# Exploring a minibinder's interface with an archaeal phosphatase

The target is the probable D-glycero-D-manno-heptose-1,7-bisphosphate 7-phosphatase from *Thermoplasma volcanium*.

Target sequence: MKTLFIDRDGTINKDCPYCHNPSDLFIYPDAVDLLQRYQDDGFRIIIVTNQSGIGRGYFTESQFKEFSDFMNDKLKENGIVISAIYYCPHKPEDSCNCRKPETGLFSEVLEDYKVDIPSSIVVGDRNEIDGEFARRIKLPFRLLRH

Starting minibinder: NEDEEIEEIFDFLLENLKDSKDPEAKKFYDNLLYMYYLFKKGTEVQREIVKNRAKFWKKAIYGEGGRGRRRKKFDFEEYRRQRPGRFRYDQ

Folding the sequences together gives this model.
Amino acid sequence: MKTLFIDRDGTINKDCPYCHNPSDLFIYPDAVDLLQRYQDDGFRIIIVTNQSGIGRGYFTESQFKEFSDFMNDKLKENGIVISAIYYCPHKPEDSCNCRKPETGLFSEVLEDYKVDIPSSIVVGDRNEIDGEFARRIKLPFRLLRH
Amino acid sequence: NEDEEIEEIFDFLLENLKDSKDPEAKKFYDNLLYMYYLFKKGTEVQREIVKNRAKFWKKAIYGEGGRGRRRKKFDFEEYRRQRPGRFRYDQ
């Protein structure tokens, strides 16, 4: 199945560093439009996100899950179906293999989903992170800025 | 060589999972077949991504100590529980 790999913060929702309360959520209308168009074109939607706030101890994985479930519910109200959220909980200094632009989150998706790689794409708001992630896995990249 | 080691890791996982009745293990088996195809026929980048992930599986196969003989059985449920970093909404 063709897959949209999309960043969360700064792409789908307004970036709010280390925010985890549902009341802090603002979803961009043009991100909703983009997600609807890709879904209508037969794409599975998978969020891939760096969440160093977890590794830094600014919020827990349970708090991140609550925020993620709330965002998923809001996207569903707009007819958008998210298949999954894949995240890196590590700090940059942890030197993990899953913090974008490292490709570990893509590998984890491949374990769970049969991805039609030639038909898939990356969307994000930062060339140096999301664009480089796309370049390393040889997928097209579409910049979405607000 | 490294390619032979990667092939041995795939062979072990596929053999351990081929007869599973667990729907999630069946999905993982199918996805491993696809990743094995990428290892053999994919782009150089896709091959390297799969090779790096196989090194991650190697730790699960040999267990925590990392020494001695390969485990004779792969514990898929333990592997799934220990794999952090995702929420599934399509289940």
């Amino acid at each position: 199945m063709k897959t949209l790999f999309i960043d969360r913060d700064g792409t789908i929702n307004k970036d709010c560093p280390y925010c985890h309360n549902p009341s802090d959520l603002f979803i961009y209308p043009d991100a909703v439009d983009l997600l609807q168009r890709y879904q209508d074109d037969g794409f599975r939607i998978i969020i891939v996100t760096n969440q160093s706030g977890i590794g830094r101890g600014y919020f827990t994985e349970s708090q991140f899950k609550e925020f993620s479930d709330f965002m998923n519910d809001k996207l569903k109200e707009n007819g958008i179906v998210i298949s999954a959220i894949y995240y890196c909980p590590h700090k940059p200094e942890d030197s993990c293999n899953c913090r974008k632009p490292e490709t570990g989150l893509f590998s984890e998706v491949l374990e769970d989903y049969k991805v039609d790689i030639p038909s898939s794409i990356v969307v994000g708001d930062r060339n140096e992170i999301d664009g480089e992630f796309a370049r390393r896995i040889k997928l097209p990249f579409r910049l979405l800025r607000h | 060589n490294e390619d032979e080691e990667i092939e041995e890791i795939f062979d072990f996982l596929l053999e351990n999972l081929k007869d599973s009745k667990d729907p999630e293990a069946k999905k993982f088996y199918d996805n491993l077949l696809y990743m094995y195809y990428l290892f053999k026929k994919g782009t150089e980048v896709q091959r390297e991504i799969v090779k790096n992930r196989a090194k991650f599986w190697k730790k699960a196969i040999y267990g925590e100590g990392g020494r001695g003989r390969r485990r004779k059985k792969f514990d898929f449920e333990e592997y799934r529980r220990q794999r952090p970093g995702r929420f599934r909404y399509d289940q």

All structures and binding outcomes here are computed predictions, not measurements.

## Design 1: Phe28Lys and Tyr79Met

The Phe28Lys/Tyr79Met variant's predicted grip on the target is far looser than before. In the starting binder, both aromatic rings rest against target Glu111, and Tyr79 also hydrogen-bonds to it. Losing them may destabilize the interface, but the variant cannot be placed reliably on the target, and neither substitution can be blamed alone. The starting design remains the parent sequence, the one we build on.

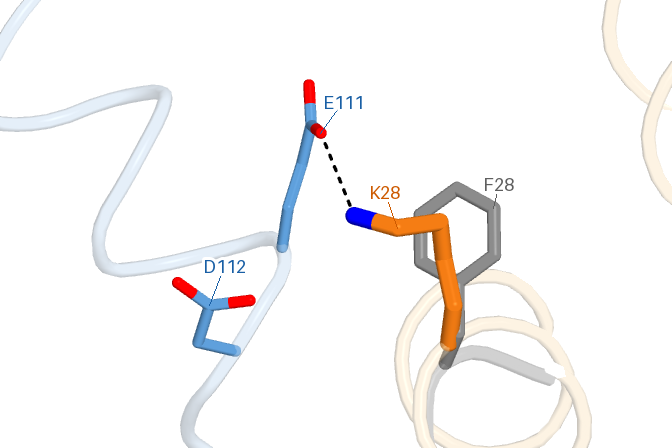
Phe28Lys beside target Glu111 and Asp112, with the old side chain gray, the new one orange and target residues blue. In every panel, a dashed line is a polar contact in that particular model; the text goes by what most predictions agree on, which may be fewer bonds.

## Design 2: Tyr89Ser

The predicted call on Tyr89Ser is reduced binding. This loop tyrosine hydrogen-bonds to target Asp69 and lies against Asp69, Asn72, Ile82 and Ile85. Serine finds hydrogen bonds to target Asn72 and the Ile82 backbone, but is probably too small to replace the ring's broad contact. Tyr89 stays.

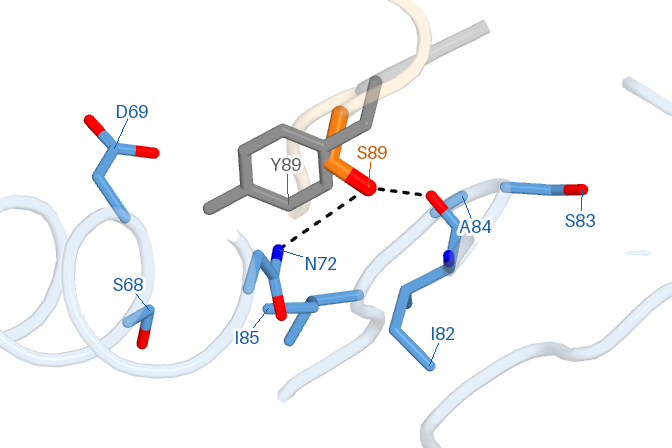
Tyr89Ser with target Asp69, Asn72, Ile82 and Ile85.

## Design 3: Asn31Gln and Tyr89Ile

Against the parent sequence, Asn31Gln with Tyr89Ile is predicted to lose heavily on binding. Asn31, in binder helix 2, hydrogen-bonds to the target backbone at Glu111, Asp112 and Lys114, whereas the longer glutamine bonds at Leu110. Isoleucine at 89 gives up the hydrogen bonds to target Asp69. Either change could contribute, and both are dropped.

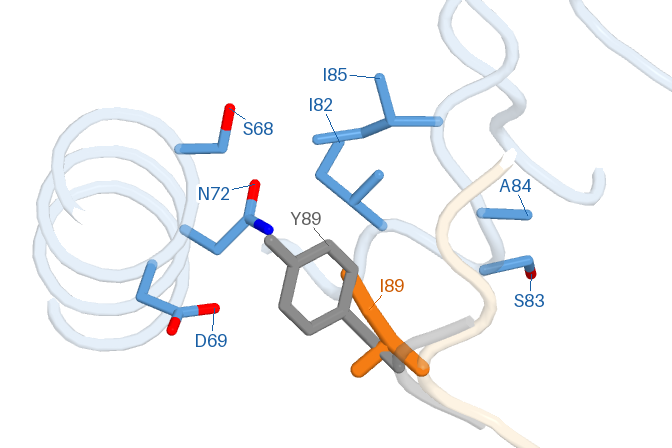
Tyr89Ile with target Asp69, Asn72, Ile82 and Ser83.

## Design 4: Val45Glu

The Val45Glu variant's computed affinity declines relative to the parent sequence. Val45, in binder helix 3, sits against target Ile137 and Lys138. Glutamate only grazes Lys138 and forms no salt bridge with it, so useful nonpolar contact seems to be lost for little return. Val45 stays.

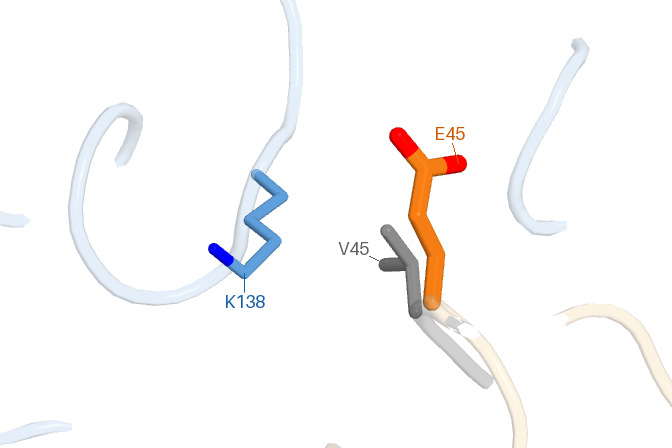
Val45Glu near target Lys138, with the old binder overlaid on the new pose.

## Design 5: Lys27Arg and Met35Ile

With Lys27Arg and Met35Ile, both in helix 2, binding is expected to improve. Lys27 has no consistent partner, whereas arginine reaches target Asp112. Isoleucine keeps methionine's contacts with target Leu110 and Glu111 using a less flexible side chain. Elsewhere, binder Arg53 gains a salt bridge to target Glu108. The credit cannot be divided between the substitutions, and both enter the parent sequence.

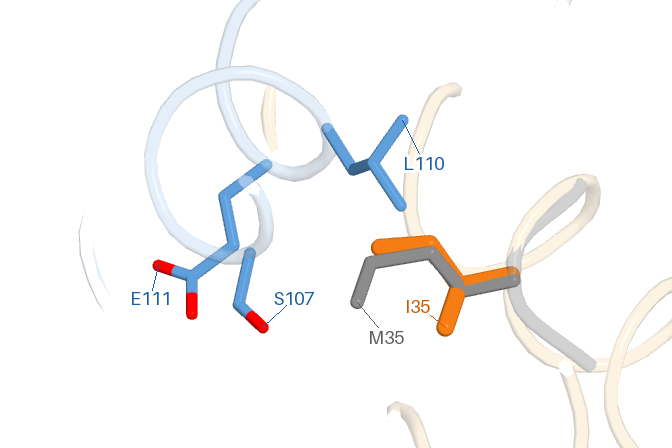
Met35Ile with target Ser107, Leu110 and Glu111.

## Design 6: Arg27Ala and Phe28Arg

The Arg27Ala/Phe28Arg variant's modelled grip is much looser. Alanine loses touch with target Asp112, while Arg28 replaces the ring's contact on target Glu111 with salt bridges to both acids. However, binder Arg83 loses its own bridges to that pair, suggesting that the new arginine displaces an existing partner. Neither substitution is kept.

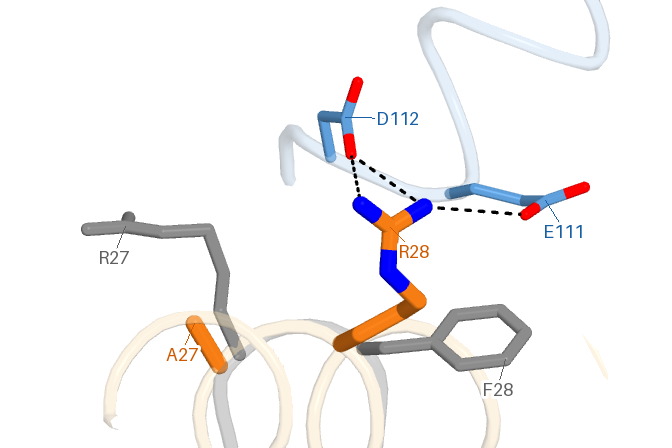
Arg27Ala and Phe28Arg beside target Glu111 and Asp112.

## Design 7: Asn31Tyr and Asp90Asn

For Asn31Tyr with Asp90Asn, the prediction is sharply reduced binding. The bulky tyrosine touches target Glu111 but lacks asparagine's hydrogen bonds to the Glu111 and Asp112 backbone. In the binder's tail, Asn90 still pairs with target Ser83, but hydrogen-bonds to target Tyr113 through its backbone instead of its side chain. This design cannot separate the two effects, and the parent sequence stands.

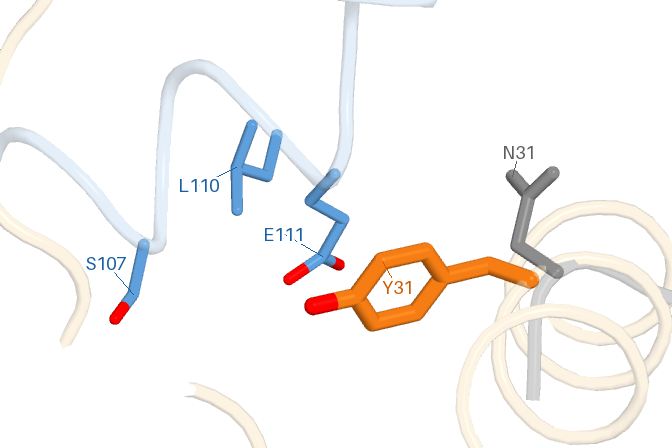
Asn31Tyr near target Ser107, Leu110 and Glu111, with the old binder overlaid on the new pose.

## Design 8: Ile49Ser

Against the parent sequence, Ile49Ser loses by a wide margin in predicted binding. Ile49 extends from helix 3 onto a hydrophobic patch formed by target Phe106 and Ile137. Small, polar serine merely brushes target Phe106, Ser107 and Leu110, probably leaving that patch poorly covered. Ile49 stays.

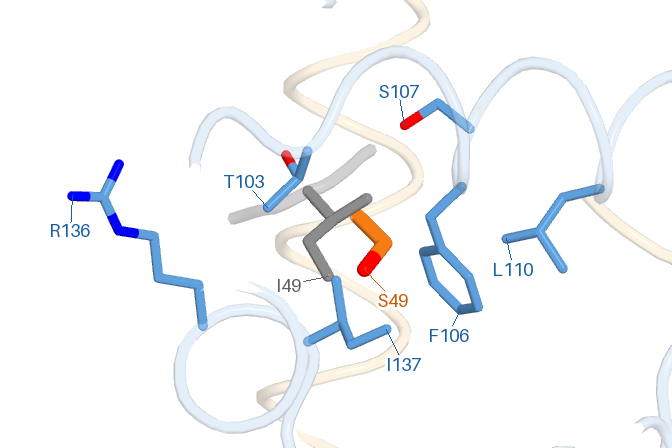
Ile49Ser with target Phe106, Ser107, Leu110 and Ile137.

## Design 9: Asp90Leu

The Asp90Leu variant's computed affinity is about on par with the parent sequence. Leucine keeps the backbone pairing with target Ser83, touches target Val81 and uses its own backbone to hydrogen-bond to target Tyr113. The carboxylate thus appears dispensable, which hints that Asn31Tyr is the larger problem in design 7. With no clear gain, Asp90 stays.

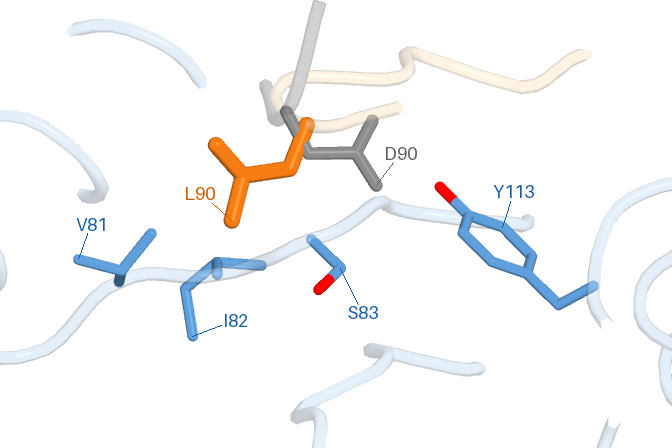
Asp90Leu with target Val81, Ser83 and Tyr113.

## Design 10: Asn31Ile

For the Asn31Ile variant, predicted binding deteriorates. Isoleucine lies against the target from Glu111 through Lys114, but its side chain cannot hydrogen-bond to that backbone. Glutamine and tyrosine also lose the bonds to target Glu111 and Asp112, so asparagine's short amide seems especially well fitted here. Asn31 stays.

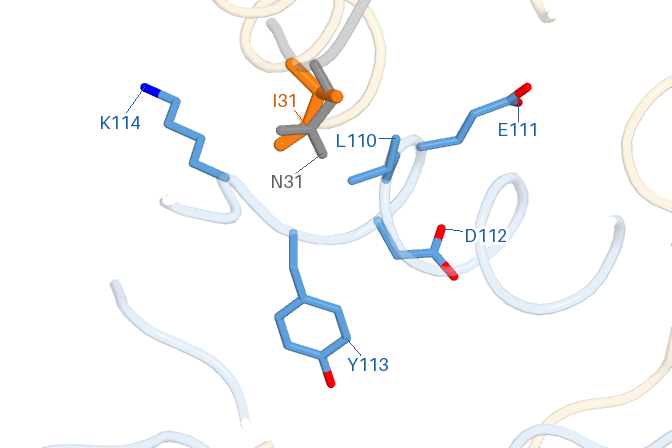
Asn31Ile alongside target Leu110 through Lys114.

## Design 11: Ile49Glu

The Ile49Glu variant's predicted hold on the target is far weaker. Glutamate leaves target Phe106, touches Ile117, Ile137 and Lys138, and hydrogen-bonds to the Lys138 backbone. Binder Asn31 also loses its bond to target Asp112. As with serine, a polar group seems a poor replacement at this hydrophobic patch, and the substitution is dropped.

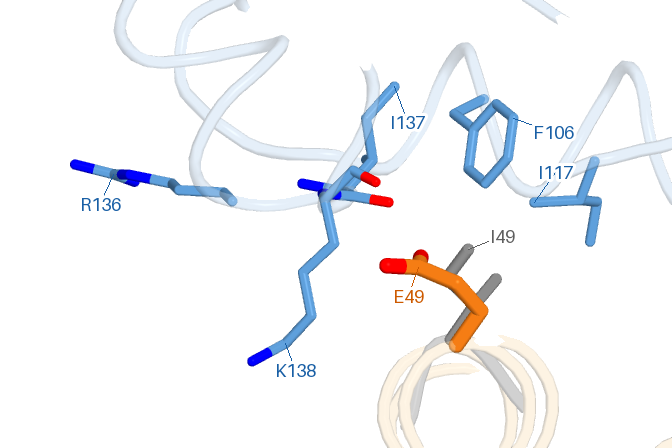
Ile49Glu near target Phe106, Ile117, Ile137 and Lys138, with the old binder overlaid on the new pose.

## Design 12: Asp30Lys

The predicted call on Asp30Lys is essentially no change in binding. Asp30, in helix 2, forms a salt bridge with target Lys114, while lysine finds no lasting contact. That bridge may be worth little, as is common when water competes for the charges. The parent sequence keeps Asp30.

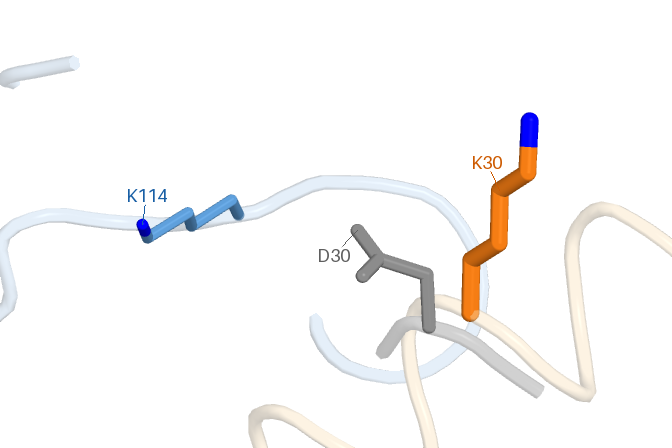
Asp30Lys near target Lys114.

## Design 13: Arg86Phe

Against the parent sequence, Arg86Phe is predicted to win narrowly on binding. Arg86, on the binder's strand, lies against target Tyr86 and forms a salt bridge with target Asp112. Phenylalanine keeps only the tyrosine contact. Favorable packing between the rings may offset the lost bridge, though the contacts alone do not explain the gain. Phe86 is carried forward.

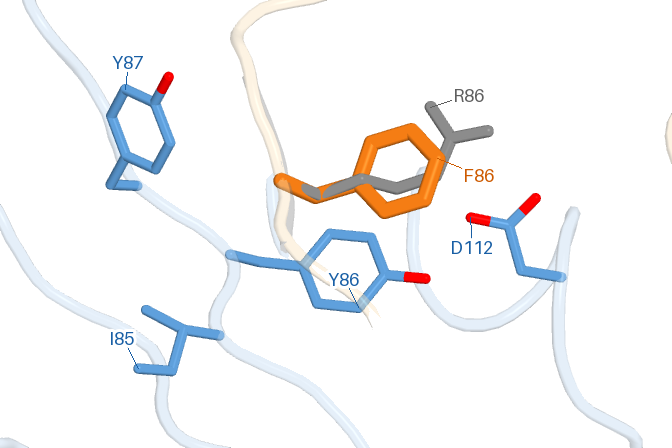
Binder Arg86Phe with target Ile85, Tyr86, Tyr87 and Asp112.

## Design 14: Pro84Ser

The Pro84Ser variant's computed affinity improves over the parent sequence. Proline, in the loop just before the binder's strand, touches target Cys98 and Glu108. Serine keeps the Cys98 contact and hydrogen-bonds to Glu108 through both backbone and side chain. Proline has neither a backbone NH nor a hydroxyl to offer, which plausibly explains the difference. Binder Arg53 also regains a salt bridge to Glu108 that was lost in design 13. Ser84 joins the parent sequence.

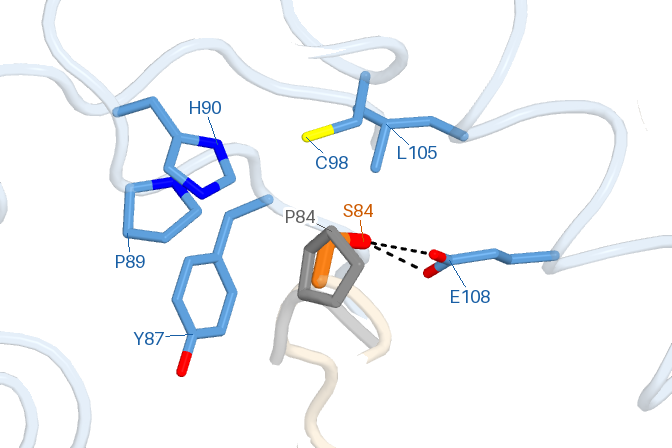
Pro84Ser with target Cys98, Leu105 and Glu108.

## Design 15: Arg80Leu

For the Arg80Leu variant, binding is expected to stay about the same. Neither side chain at this helix 4 position makes consistent contact with the target, and the contacts gained and lost elsewhere appear to have little net effect. Arg80 stays.

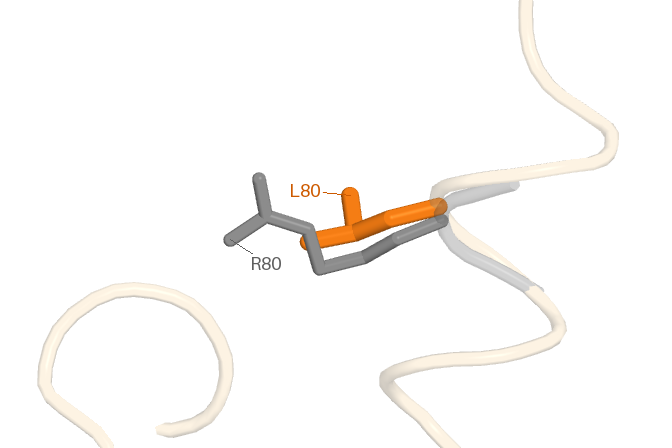
Arg80Leu, with no target residue close enough to draw.

## The final design

The best design overall is design 14, carrying Lys27Arg, Met35Ile, Pro84Ser and Arg86Phe. Its predicted binding is far better than the starting design's, and its interface is modelled with confidence.

Final sequence: NEDEEIEEIFDFLLENLKDSKDPEAKRFYDNLLYIYYLFKKGTEVQREIVKNRAKFWKKAIYGEGGRGRRRKKFDFEEYRRQRSGFFRYDQ

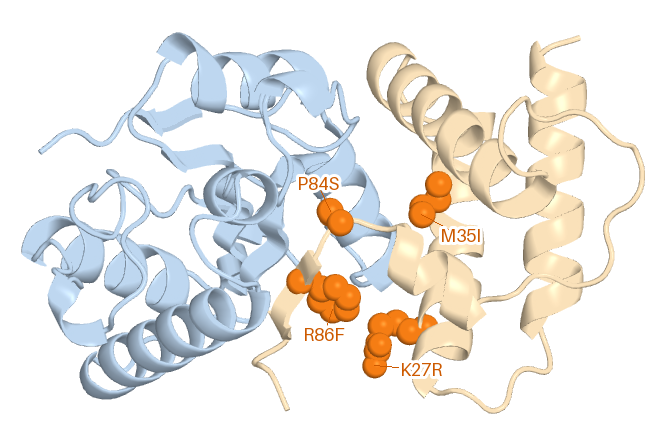
The final complex, with the target pale blue, the binder pale orange and side chains that differ from the start as orange spheres.

## What this target wants from a binder

Around the target's acidic helix, the predictions favor precisely placed hydrogen-bond donors: binder Asn31 for the Glu111 and Asp112 backbone, and binder Ser84 for Glu108. The binder's aromatic Phe28, Trp57 and Tyr79 surround target Glu111, while its Arg53 and Arg83 supply salt bridges. Binder Arg27 and Ile35 are favored as a pair.

Target Phe106 and Ile137 call for nonpolar cover, supplied by binder Ile49 with Val45 alongside. The binder's strand and tail pair with the target backbone and favor aromatic side chains: Tyr89 against target Asp69 and, more modestly, Phe86 against target Tyr86. Binder Phe87 also makes broad contact, though it is never varied.

The predictions argue against polar replacements at binder positions 45 and 49, shrinking Tyr89 or replacing Asn31. Removing the rings at 28 and 79 also looks risky, although that evidence comes only from paired substitutions. Positions 30, 80 and 90 tolerate the single changes tried. Throughout, good fit appears to be a better guide to predicted binding than the gain or loss of a salt bridge.